Mutations in an antibody Fv against a bacterial acylphosphatase

Target, bacterial acylphosphatase: MKAIRLTISGRVQNVGYRRWFENQANKLGVKGYVKNLDTGDVEALVIGEETTLNILIEHGYIGPLRAEVQNIQQKEIVQFIEYTDFKMLR

Starting Fv: VH: QVELVQSGAEVKKPGESLKISCKGSGYNIKYMVIGWVRQAPGKGLEWMGEIRFLDLKIEYSPSFQGQVTISADKSISTAYLQWSSLKASDTAMYYCARVKPLVNIPQYWGQGTLVTVSS VL: DIALTQPASVSGSPGQSITISCTGTSSDSVSIDSVSWYQQHPGKAPKLMIYEASKRYSGVSNRFSGSKSGNTASLTISGLQAEDEADYYCSSYDSILKITVFGGGTKLTVL

In silico complex, binder last:
Amino acid sequence: MKAIRLTISGRVQNVGYRRWFENQANKLGVKGYVKNLDTGDVEALVIGEETTLNILIEHGYIGPLRAEVQNIQQKEIVQFIEYTDFKMLR
Amino acid sequence: QVELVQSGAEVKKPGESLKISCKGSGYNIKYMVIGWVRQAPGKGLEWMGEIRFLDLKIEYSPSFQGQVTISADKSISTAYLQWSSLKASDTAMYYCARVKPLVNIPQYWGQGTLVTVSS
Amino acid sequence: DIALTQPASVSGSPGQSITISCTGTSSDSVSIDSVSWYQQHPGKAPKLMIYEASKRYSGVSNRFSGSKSGNTASLTISGLQAEDEADYYCSSYDSILKITVFGGGTKLTVL
Repeated sequence: MKAIRLTISGRVQNVGYRRWFENQANKLGVKGYVKNLDTGDVEALVIGEETTLNILIEHGYIGPLRAEVQNIQQKEIVQFIEYTDFKMLR
Repeated sequence: QVELVQSGAEVKKPGESLKISCKGSGYNIKYMVIGWVRQAPGKGLEWMGEIRFLDLKIEYSPSFQGQVTISADKSISTAYLQWSSLKASDTAMYYCARVKPLVNIPQYWGQGTLVTVSS
Repeated sequence: DIALTQPASVSGSPGQSITISCTGTSSDSVSIDSVSWYQQHPGKAPKLMIYEASKRYSGVSNRFSGSKSGNTASLTISGLQAEDEADYYCSSYDSILKITVFGGGTKLTVL
């Protein structure tokens, strides 16, 4: 089990990215959240098995049709935070 | 900004070879998928095949398998469509399109390359 | 060999609504649920209008709408305008052949 914080940049707000990401995470059984940042980026916390998280991150580079992802910065989080689901936050 | 720029119009004779190009810019090239589309004069759109830049995997439409070569150079973000011996029936407009992975939707299109093959 | 069938032409007068159909004809590998619609003016590249049967692409007028019923997808253009005169193509993905397929195209004439 790993926890990774993702900072997702590009044309990623107001294009359905958070909802799309939530759907991808739920299909893969990944826990955490996705939210917009005031910077224009999207932040996600993703918690799951390493190979599953790698799949989710690859999907994150693609995004929904209207999104244009430029980069995803990854930071492993060593402090365990328990989540029971994956949620889009406001 | 996403953009696909194709090489210029070509006038060729039957039997000559040709390689036309499609350069992508303005987004993550690692995951780029480029398809090629033929449109003969006054006719509809025909999907020829596509190349995935991640691993250079190619999928040809059955009608075009063995008729053309699709390739790419990742270092310059460029896909190619190539004939070893042109026929008059190859006269058409050729478009490249960037396909959105996973959903497989041609989303962005080049301006087209007109290829004319006549004696 | 075409998995998607469109009428060759349709016509309408300014201000009217018209509908262009796209019917799956022969393959379990082509889903009407994932149909896209393209507009092509003469000498120009196709432009994506509708995707996933009913979702409008960025910058596309709300006069354009997509729908599906049974094995048929439909593109509806309301408030028809002269600039809508173009060729229209439906498209989907063939999951067995792993390629995009296009319908034969429909020429829309605005009278």

The site comprises a target helix bearing Glu58, His59, Tyr61 and Ile62, the loop from Gly63 to Val69, and the strand residue Gln70, with Arg11 and Trp20 nearby. Target residues have no prefix, while H: and L: mark the antibody's heavy and light chains, each numbered sequentially. All structures and binding outcomes here are computed predictions, not measurements, and only experiment could confirm them.

In the starting model, H:Lys100 of CDR-H3 hydrogen bonds to the backbone of Ile62, Pro64 and Ala67, and side chains from both antibody chains surround Leu65. Each mutant is made from, and compared with, the incumbent, the best design so far.

1. H:Tyr27 to His with H:Leu102 to Trp is strongly disfavored by the calculation. In the incumbent, the tyrosine only grazes Glu68, while the leucine rests against His59 and Ile62. An indole may be too bulky for that helix surface, but the mutant cannot be placed reliably, and the two effects are not separable.

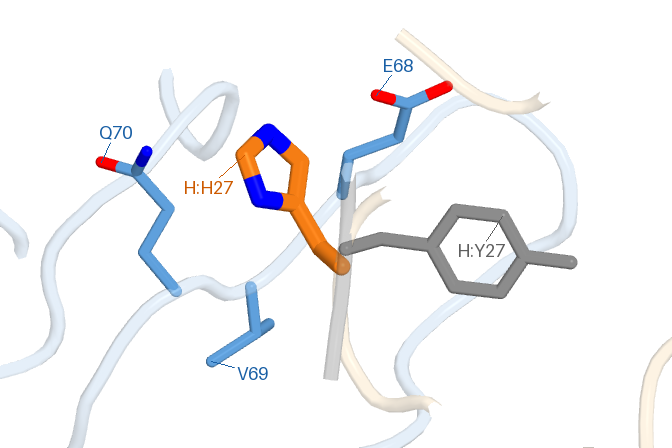
H:Tyr27 to His near Glu68, Val69 and Gln70, with the old side chain gray, the new one orange and target residues blue. Throughout, dashed lines are the polar contacts of just the one model drawn; the text goes by what most predictions agree on, which may be fewer bonds.

2. H:Leu102 to Gly with H:Gln107 to Val is predicted to bind more weakly. Glycine removes the side chain that meets His59 and Ile62, and valine cannot reproduce the glutamine's hydrogen bond to the Leu65 backbone. Either loss could matter, although the new binding geometry is uncertain.

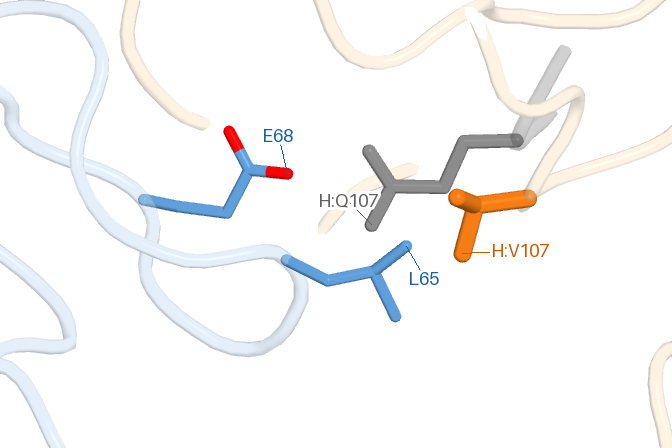
H:Gln107 to Val, shown with Leu65 and Glu68.

3. With H:Leu102 to Trp and L:Ser58 to Ala, predicted affinity decreases. The serine has only marginal contact with Arg11 and Arg66, and no dependable model shows what replaces it. All three mutants lacking H:Leu102 lose ground, suggesting that leucine suits the His59 and Ile62 surface, though each carries a second mutation.

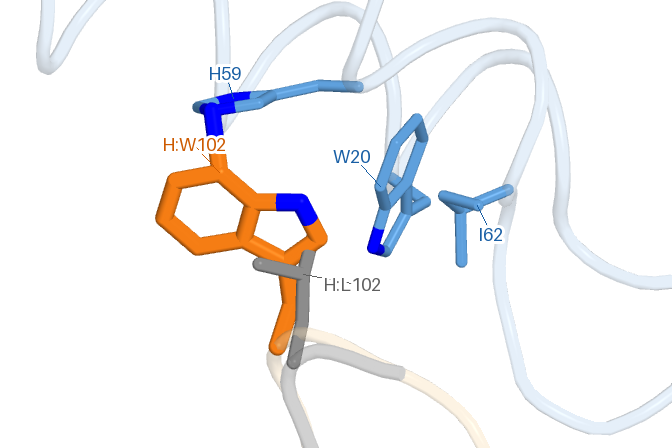
H:Leu102 to Trp beside Trp20, His59 and Ile62.

4. L:Tyr51 to Gly with L:Arg56 to Ile is predicted to destabilize the complex greatly. The framework tyrosine lies against Leu65, and the arginine hydrogen bonds to Arg66 through its own backbone. Isoleucine could in principle keep that bond, so losing the aromatic ring seems the likelier cost, but the mutant's placement is too uncertain to tell.

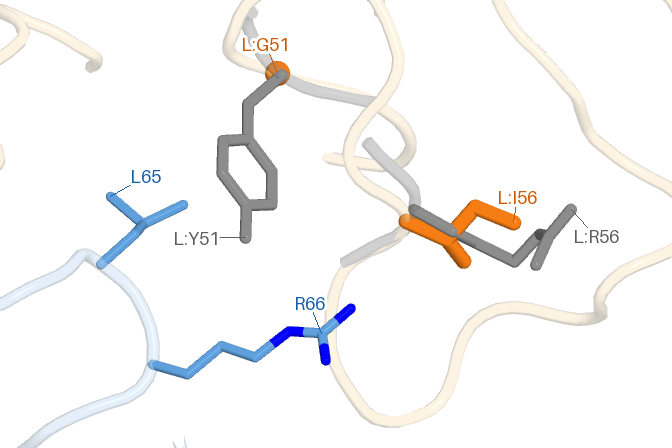
L:Tyr51 to Gly and L:Arg56 to Ile near Leu65 and Arg66, with the mutant laid onto the incumbent's pose.

5. H:Val103 to Arg with H:Tyr108 to Lys is far inferior by the score. The valine brushes Leu65, and the tyrosine both touches and hydrogen bonds to Glu68. Lysine might pair with that carboxylate, but no trustworthy arrangement emerges. A charge near the nonpolar Leu65, or loss of the ring, may be responsible.

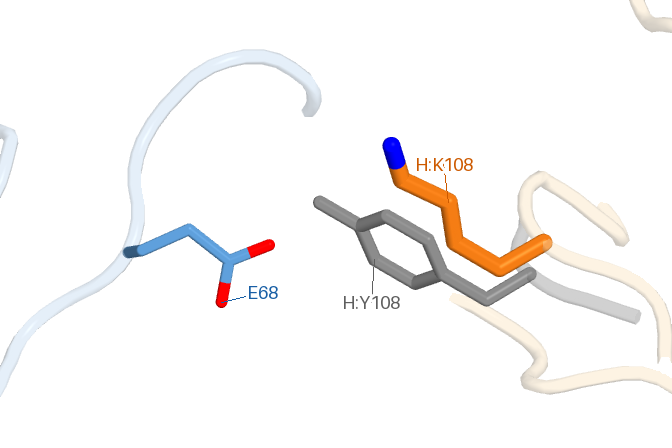
H:Tyr108 to Lys, shown with Glu68.

6. H:Tyr27 to Val with H:Leu54 to Lys is predicted to bind more tightly and becomes the incumbent. Where leucine had no steady contact, H:Lys54 in CDR-H2 forms a salt bridge with Glu58, which also gains a hydrogen bond from H:Tyr31. H:Val27 only skims Glu68 and Gln70, but its neighbors H:Gly26 and H:Asn28 now hydrogen bond to Gln70, while H:Tyr108 releases Glu68. The new charge pair is a plausible source of the gain, though neither mutation is tested alone.

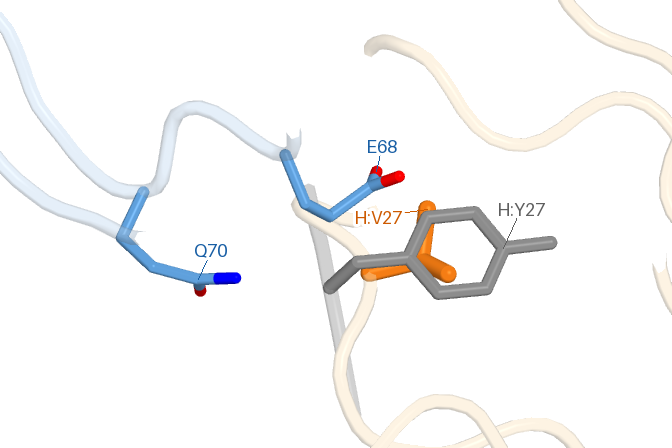
H:Tyr27 to Val next to Glu68 and Gln70.

7. Predicted affinity decreases sharply with H:Lys54 to Thr and H:Lys100 to Ser. In the incumbent, the first lysine pairs with Glu58. The second bonds to the target backbone, lies along Ile62 and Leu65, and pairs with Glu68. Short, neutral side chains probably cannot reach these partners, although the mutant has no reliable docked structure.

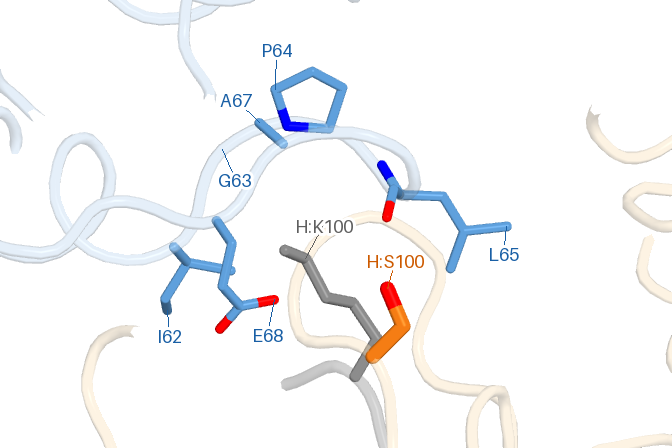
H:Lys100 to Ser near Ile62, Pro64, Leu65, Ala67 and Glu68, with the mutant laid onto the incumbent's pose.

8. H:Ile29 to Thr is disfavored by the calculation. Neither residue holds a contact with the target, yet H:Gly26 and H:Asn28 lose their bonds to Gln70, and H:Val2 leaves Glu68. New contacts from H:Val27 to Glu68 and Val69, and a restored bond from H:Tyr108 to Glu68, apparently do not compensate. The isoleucine may support the shape of CDR-H1 from within.

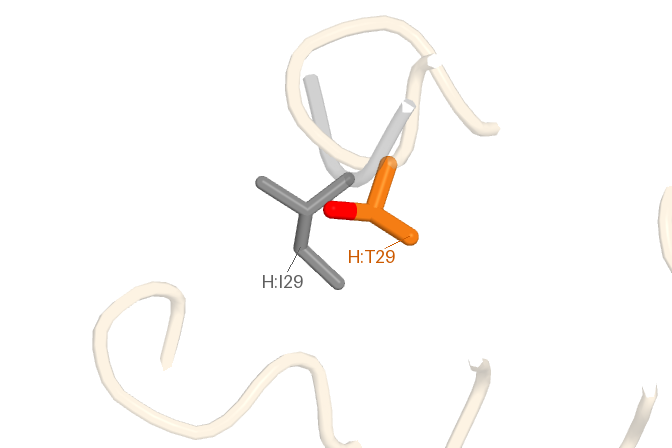
H:Ile29 to Thr, with no target residue close enough to draw.

9. H:Val99 to Ile with L:Ser34 to Leu is inferior by the score. Neither position engages the target steadily before or after, so the contacts do not explain the result. Both side chains grow and could crowd the antibody's own loops.

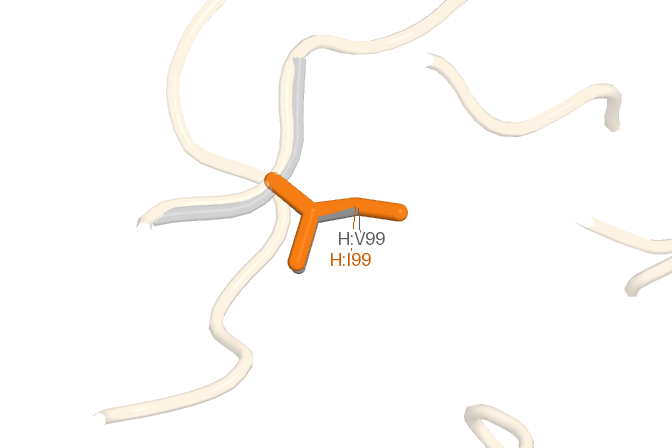
H:Val99 to Ile, with no target residue in drawing range.

10. H:Gly26 to Val leaves predicted affinity about the same, and the incumbent stays. The glycine's backbone hydrogen bond to Gln70 disappears, as does the salt bridge between H:Lys100 and Glu68. Neither interaction therefore appears essential.

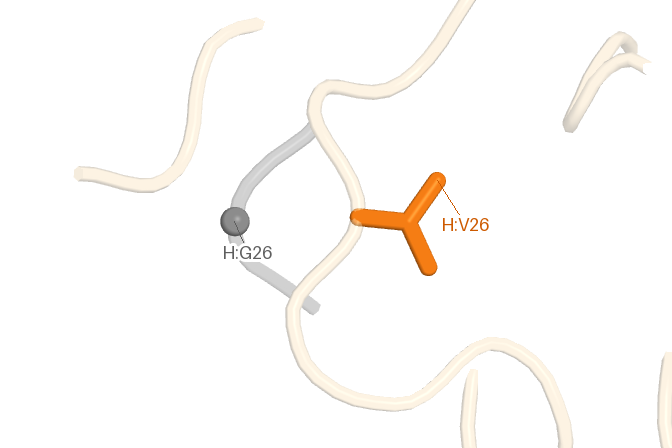
H:Gly26 to Val, with the incumbent laid onto the mutant's pose and no target residue near enough to show.

11. H:Val27 back to Tyr with H:Ile105 to Val is predicted to bind more weakly. The tyrosine spreads across Glu68, Val69 and Gln70, and the shorter H:Val105 still meets Leu65. H:Asn28 shifts its hydrogen bond from the Gln70 backbone to that of Tyr61, and H:Tyr108 regains Glu68, but H:Gly26 loses Gln70 and H:Tyr31 loses its bond to Glu58. The cost could lie in this rearrangement or in thinner coverage of Leu65.

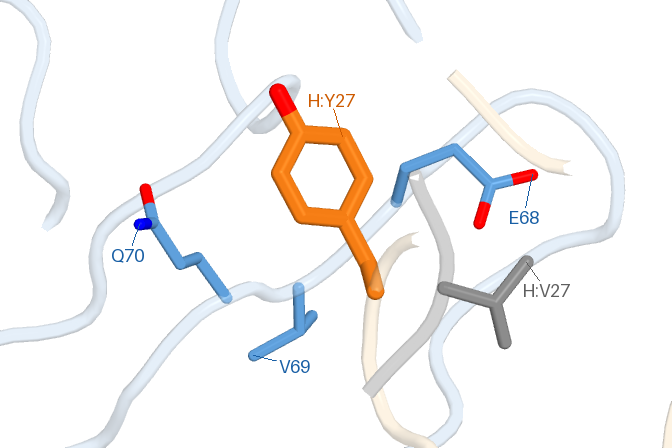
H:Val27 to Tyr alongside Glu68, Val69 and Gln70.

12. H:Lys100 to Met is predicted to destabilize the complex severely. Methionine offers a similarly long chain for Ile62 and Leu65, but lacks the ammonium group that donates hydrogen bonds to the carbonyls of Ile62, Pro64 and Ala67. The resulting geometry is uncertain, but this single mutation points to the charged tip as an anchor.

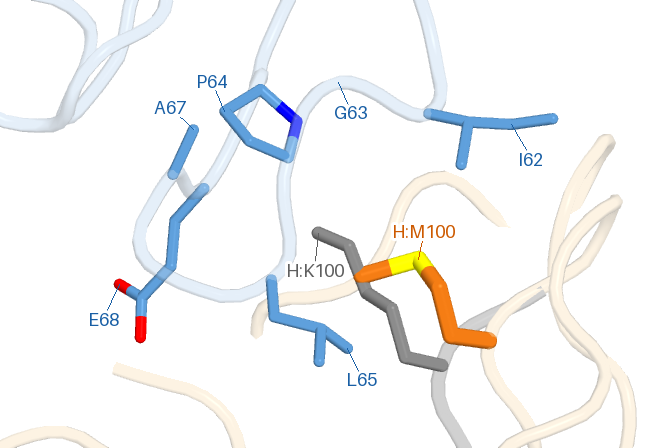
H:Lys100 to Met among Ile62, Gly63, Pro64, Leu65, Ala67 and Glu68.

13. With H:Asn28 to Trp, predicted affinity decreases. The asparagine's hydrogen bond to the Gln70 backbone gives way to glancing contact with Val69 and Gln70. Nearby, H:Val27 settles against Gln70 as H:Gly26 lets go, H:Tyr31 trades packing at Ile62 for Glu58, and H:Lys100 loses Glu68. A small polar residue seems to fit this edge better than a large ring.

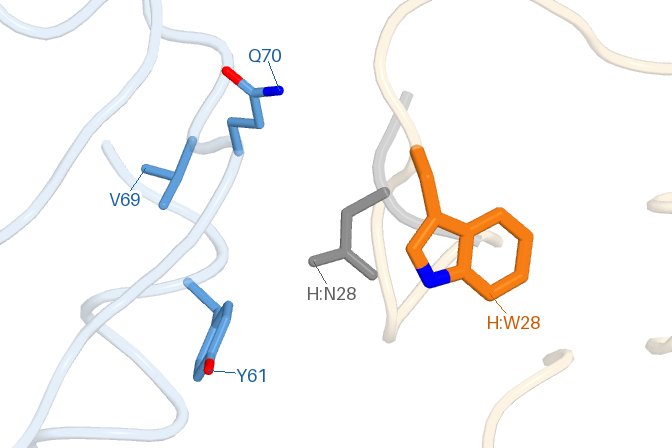
H:Asn28 to Trp near Tyr61, Val69 and Gln70.

14. H:Val99 to Thr is favored by the calculation and is carried forward. Neither side chain contacts the target steadily, but H:Val103 now presses against Leu65 and H:Tyr31 against Glu58. The gain comes despite losing the CDR-H1 hydrogen bonds to Gln70 and the bridge from H:Lys100 to Glu68. Threonine keeps roughly the size of valine, unlike the isoleucine of mutant 9, and its hydroxyl may adjust the conformation of CDR-H3.

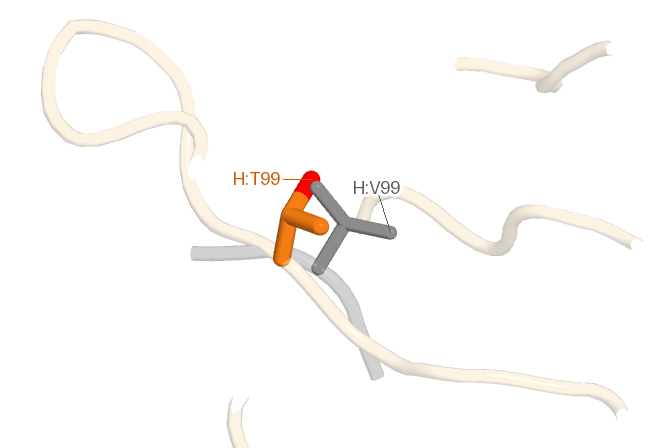
H:Val99 to Thr, with the target too distant to be drawn.

15. H:Ile105 to Leu is predicted to bind far more weakly. Both isomers lie against Leu65, and no change in contacts accounts for so large an effect. The position of the side chain's branch may matter for close fit or for loop shape.

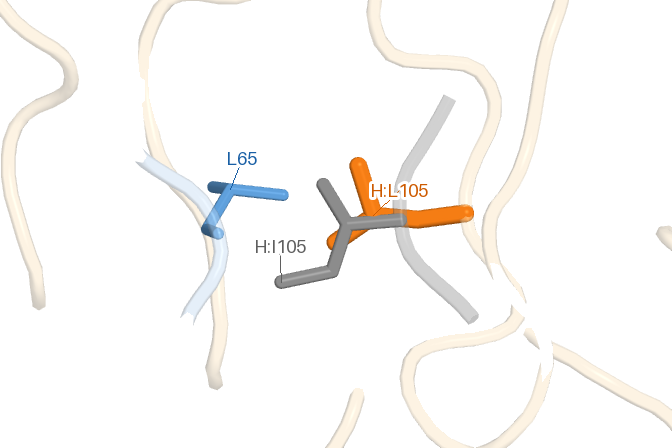
H:Ile105 to Leu beside Leu65.

16. With H:Val103 to Ile and L:Ser58 to Asp, predicted affinity increases, and both mutations join the incumbent. The longer isoleucine keeps Leu65 and also reaches Pro64. Where serine only grazed Arg66, aspartate lies against it and forms salt bridges with both Arg11 and Arg66. Added nonpolar contact and charge complementarity could each contribute, in unknown shares.

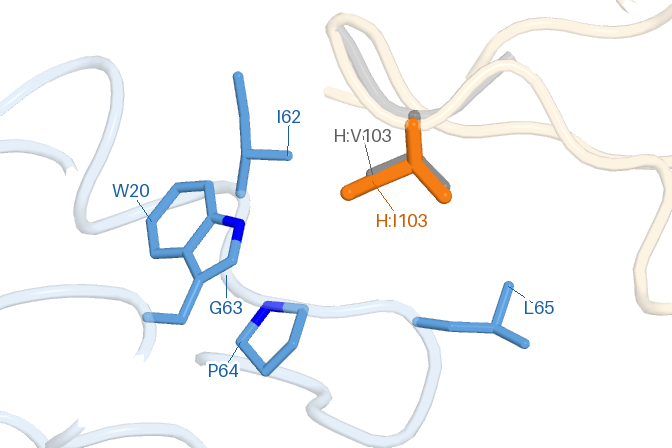
H:Val103 to Ile, shown with Trp20, Ile62, Gly63, Pro64 and Leu65.

17. H:Ile105 to Tyr is heavily disfavored by the calculation. The ring still meets Leu65, but H:Lys100 loses its own contact with that residue, possibly through crowding. Together with the leucine mutant and the less clear-cut valine mutant, this suggests a space closely matched to isoleucine.

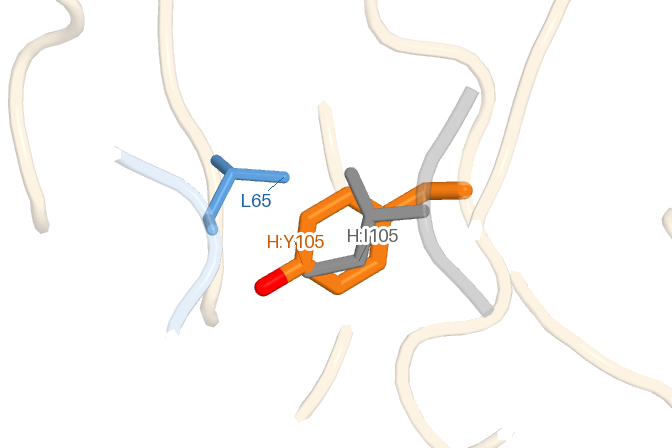
H:Ile105 to Tyr next to Leu65.

18. H:Arg98 to Tyr with L:Asp58 to Gly is markedly inferior by the score. The arginine forms a salt bridge with Glu68 in the incumbent, whereas tyrosine finds no steady partner. Glycine gives up the bridges to Arg11 and Arg66. H:Val2 also loses Glu68 and H:Ile103 loses Pro64, though H:Lys100 gains a bond to the Leu65 backbone. Removing charge pairs at both positions probably explains the large drop.

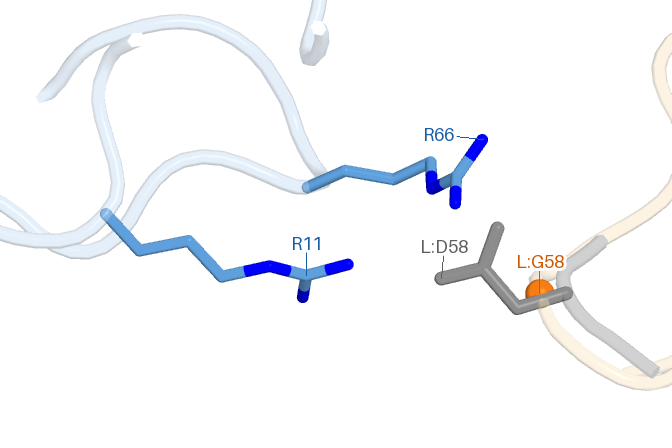
L:Asp58 to Gly near Arg11 and Arg66.

The best design overall is mutant 16, which carries H:Tyr27 to Val, H:Leu54 to Lys, H:Val99 to Thr, H:Val103 to Ile and L:Ser58 to Asp. It is predicted to bind far more tightly than the starting Fv, and its interface is modelled with confidence.

Final Fv: VH: QVELVQSGAEVKKPGESLKISCKGSGVNIKYMVIGWVRQAPGKGLEWMGEIRFKDLKIEYSPSFQGQVTISADKSISTAYLQWSSLKASDTAMYYCARTKPLINIPQYWGQGTLVTVSS VL: DIALTQPASVSGSPGQSITISCTGTSSDSVSIDSVSWYQQHPGKAPKLMIYEASKRYDGVSNRFSGSKSGNTASLTISGLQAEDEADYYCSSYDSILKITVFGGGTKLTVL

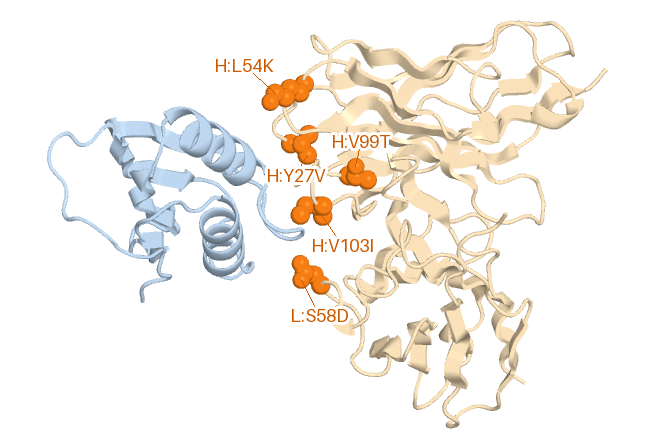
The whole final complex, with the target pale blue, the binder pale orange and side chains that differ from the start as orange spheres.

Against this target, the predictions favor a lysine anchor and a close-fitting nonpolar enclosure for Leu65. H:Lys100 supplies the anchor by bonding to the backbone of Ile62, Pro64 and Ala67. H:Ile105, H:Ile103, H:Gln107, L:Tyr51 and L:Tyr57 enclose Leu65, while H:Pro101, H:Leu102 and H:Tyr31 cover the adjoining helix. Single mutations give the clearest support for lysine at H:100, isoleucine at H:105 and, behind the interface, threonine at H:99.

Around this core, the calculations favor complementary charges: H:Lys54 for Glu58, H:Arg98 for Glu68, and L:Asp58 for Arg11 and Arg66, although this evidence comes from paired mutations. Hydrogen bonds to Gln70 appear dispensable. The predictions argue against neutralizing the anchor, reshaping H:Ile105, or placing tryptophan at H:28 or threonine at H:29. Less directly, they also discourage replacing H:Leu102, removing the ring of L:Tyr51 and giving up the surrounding charge pairs.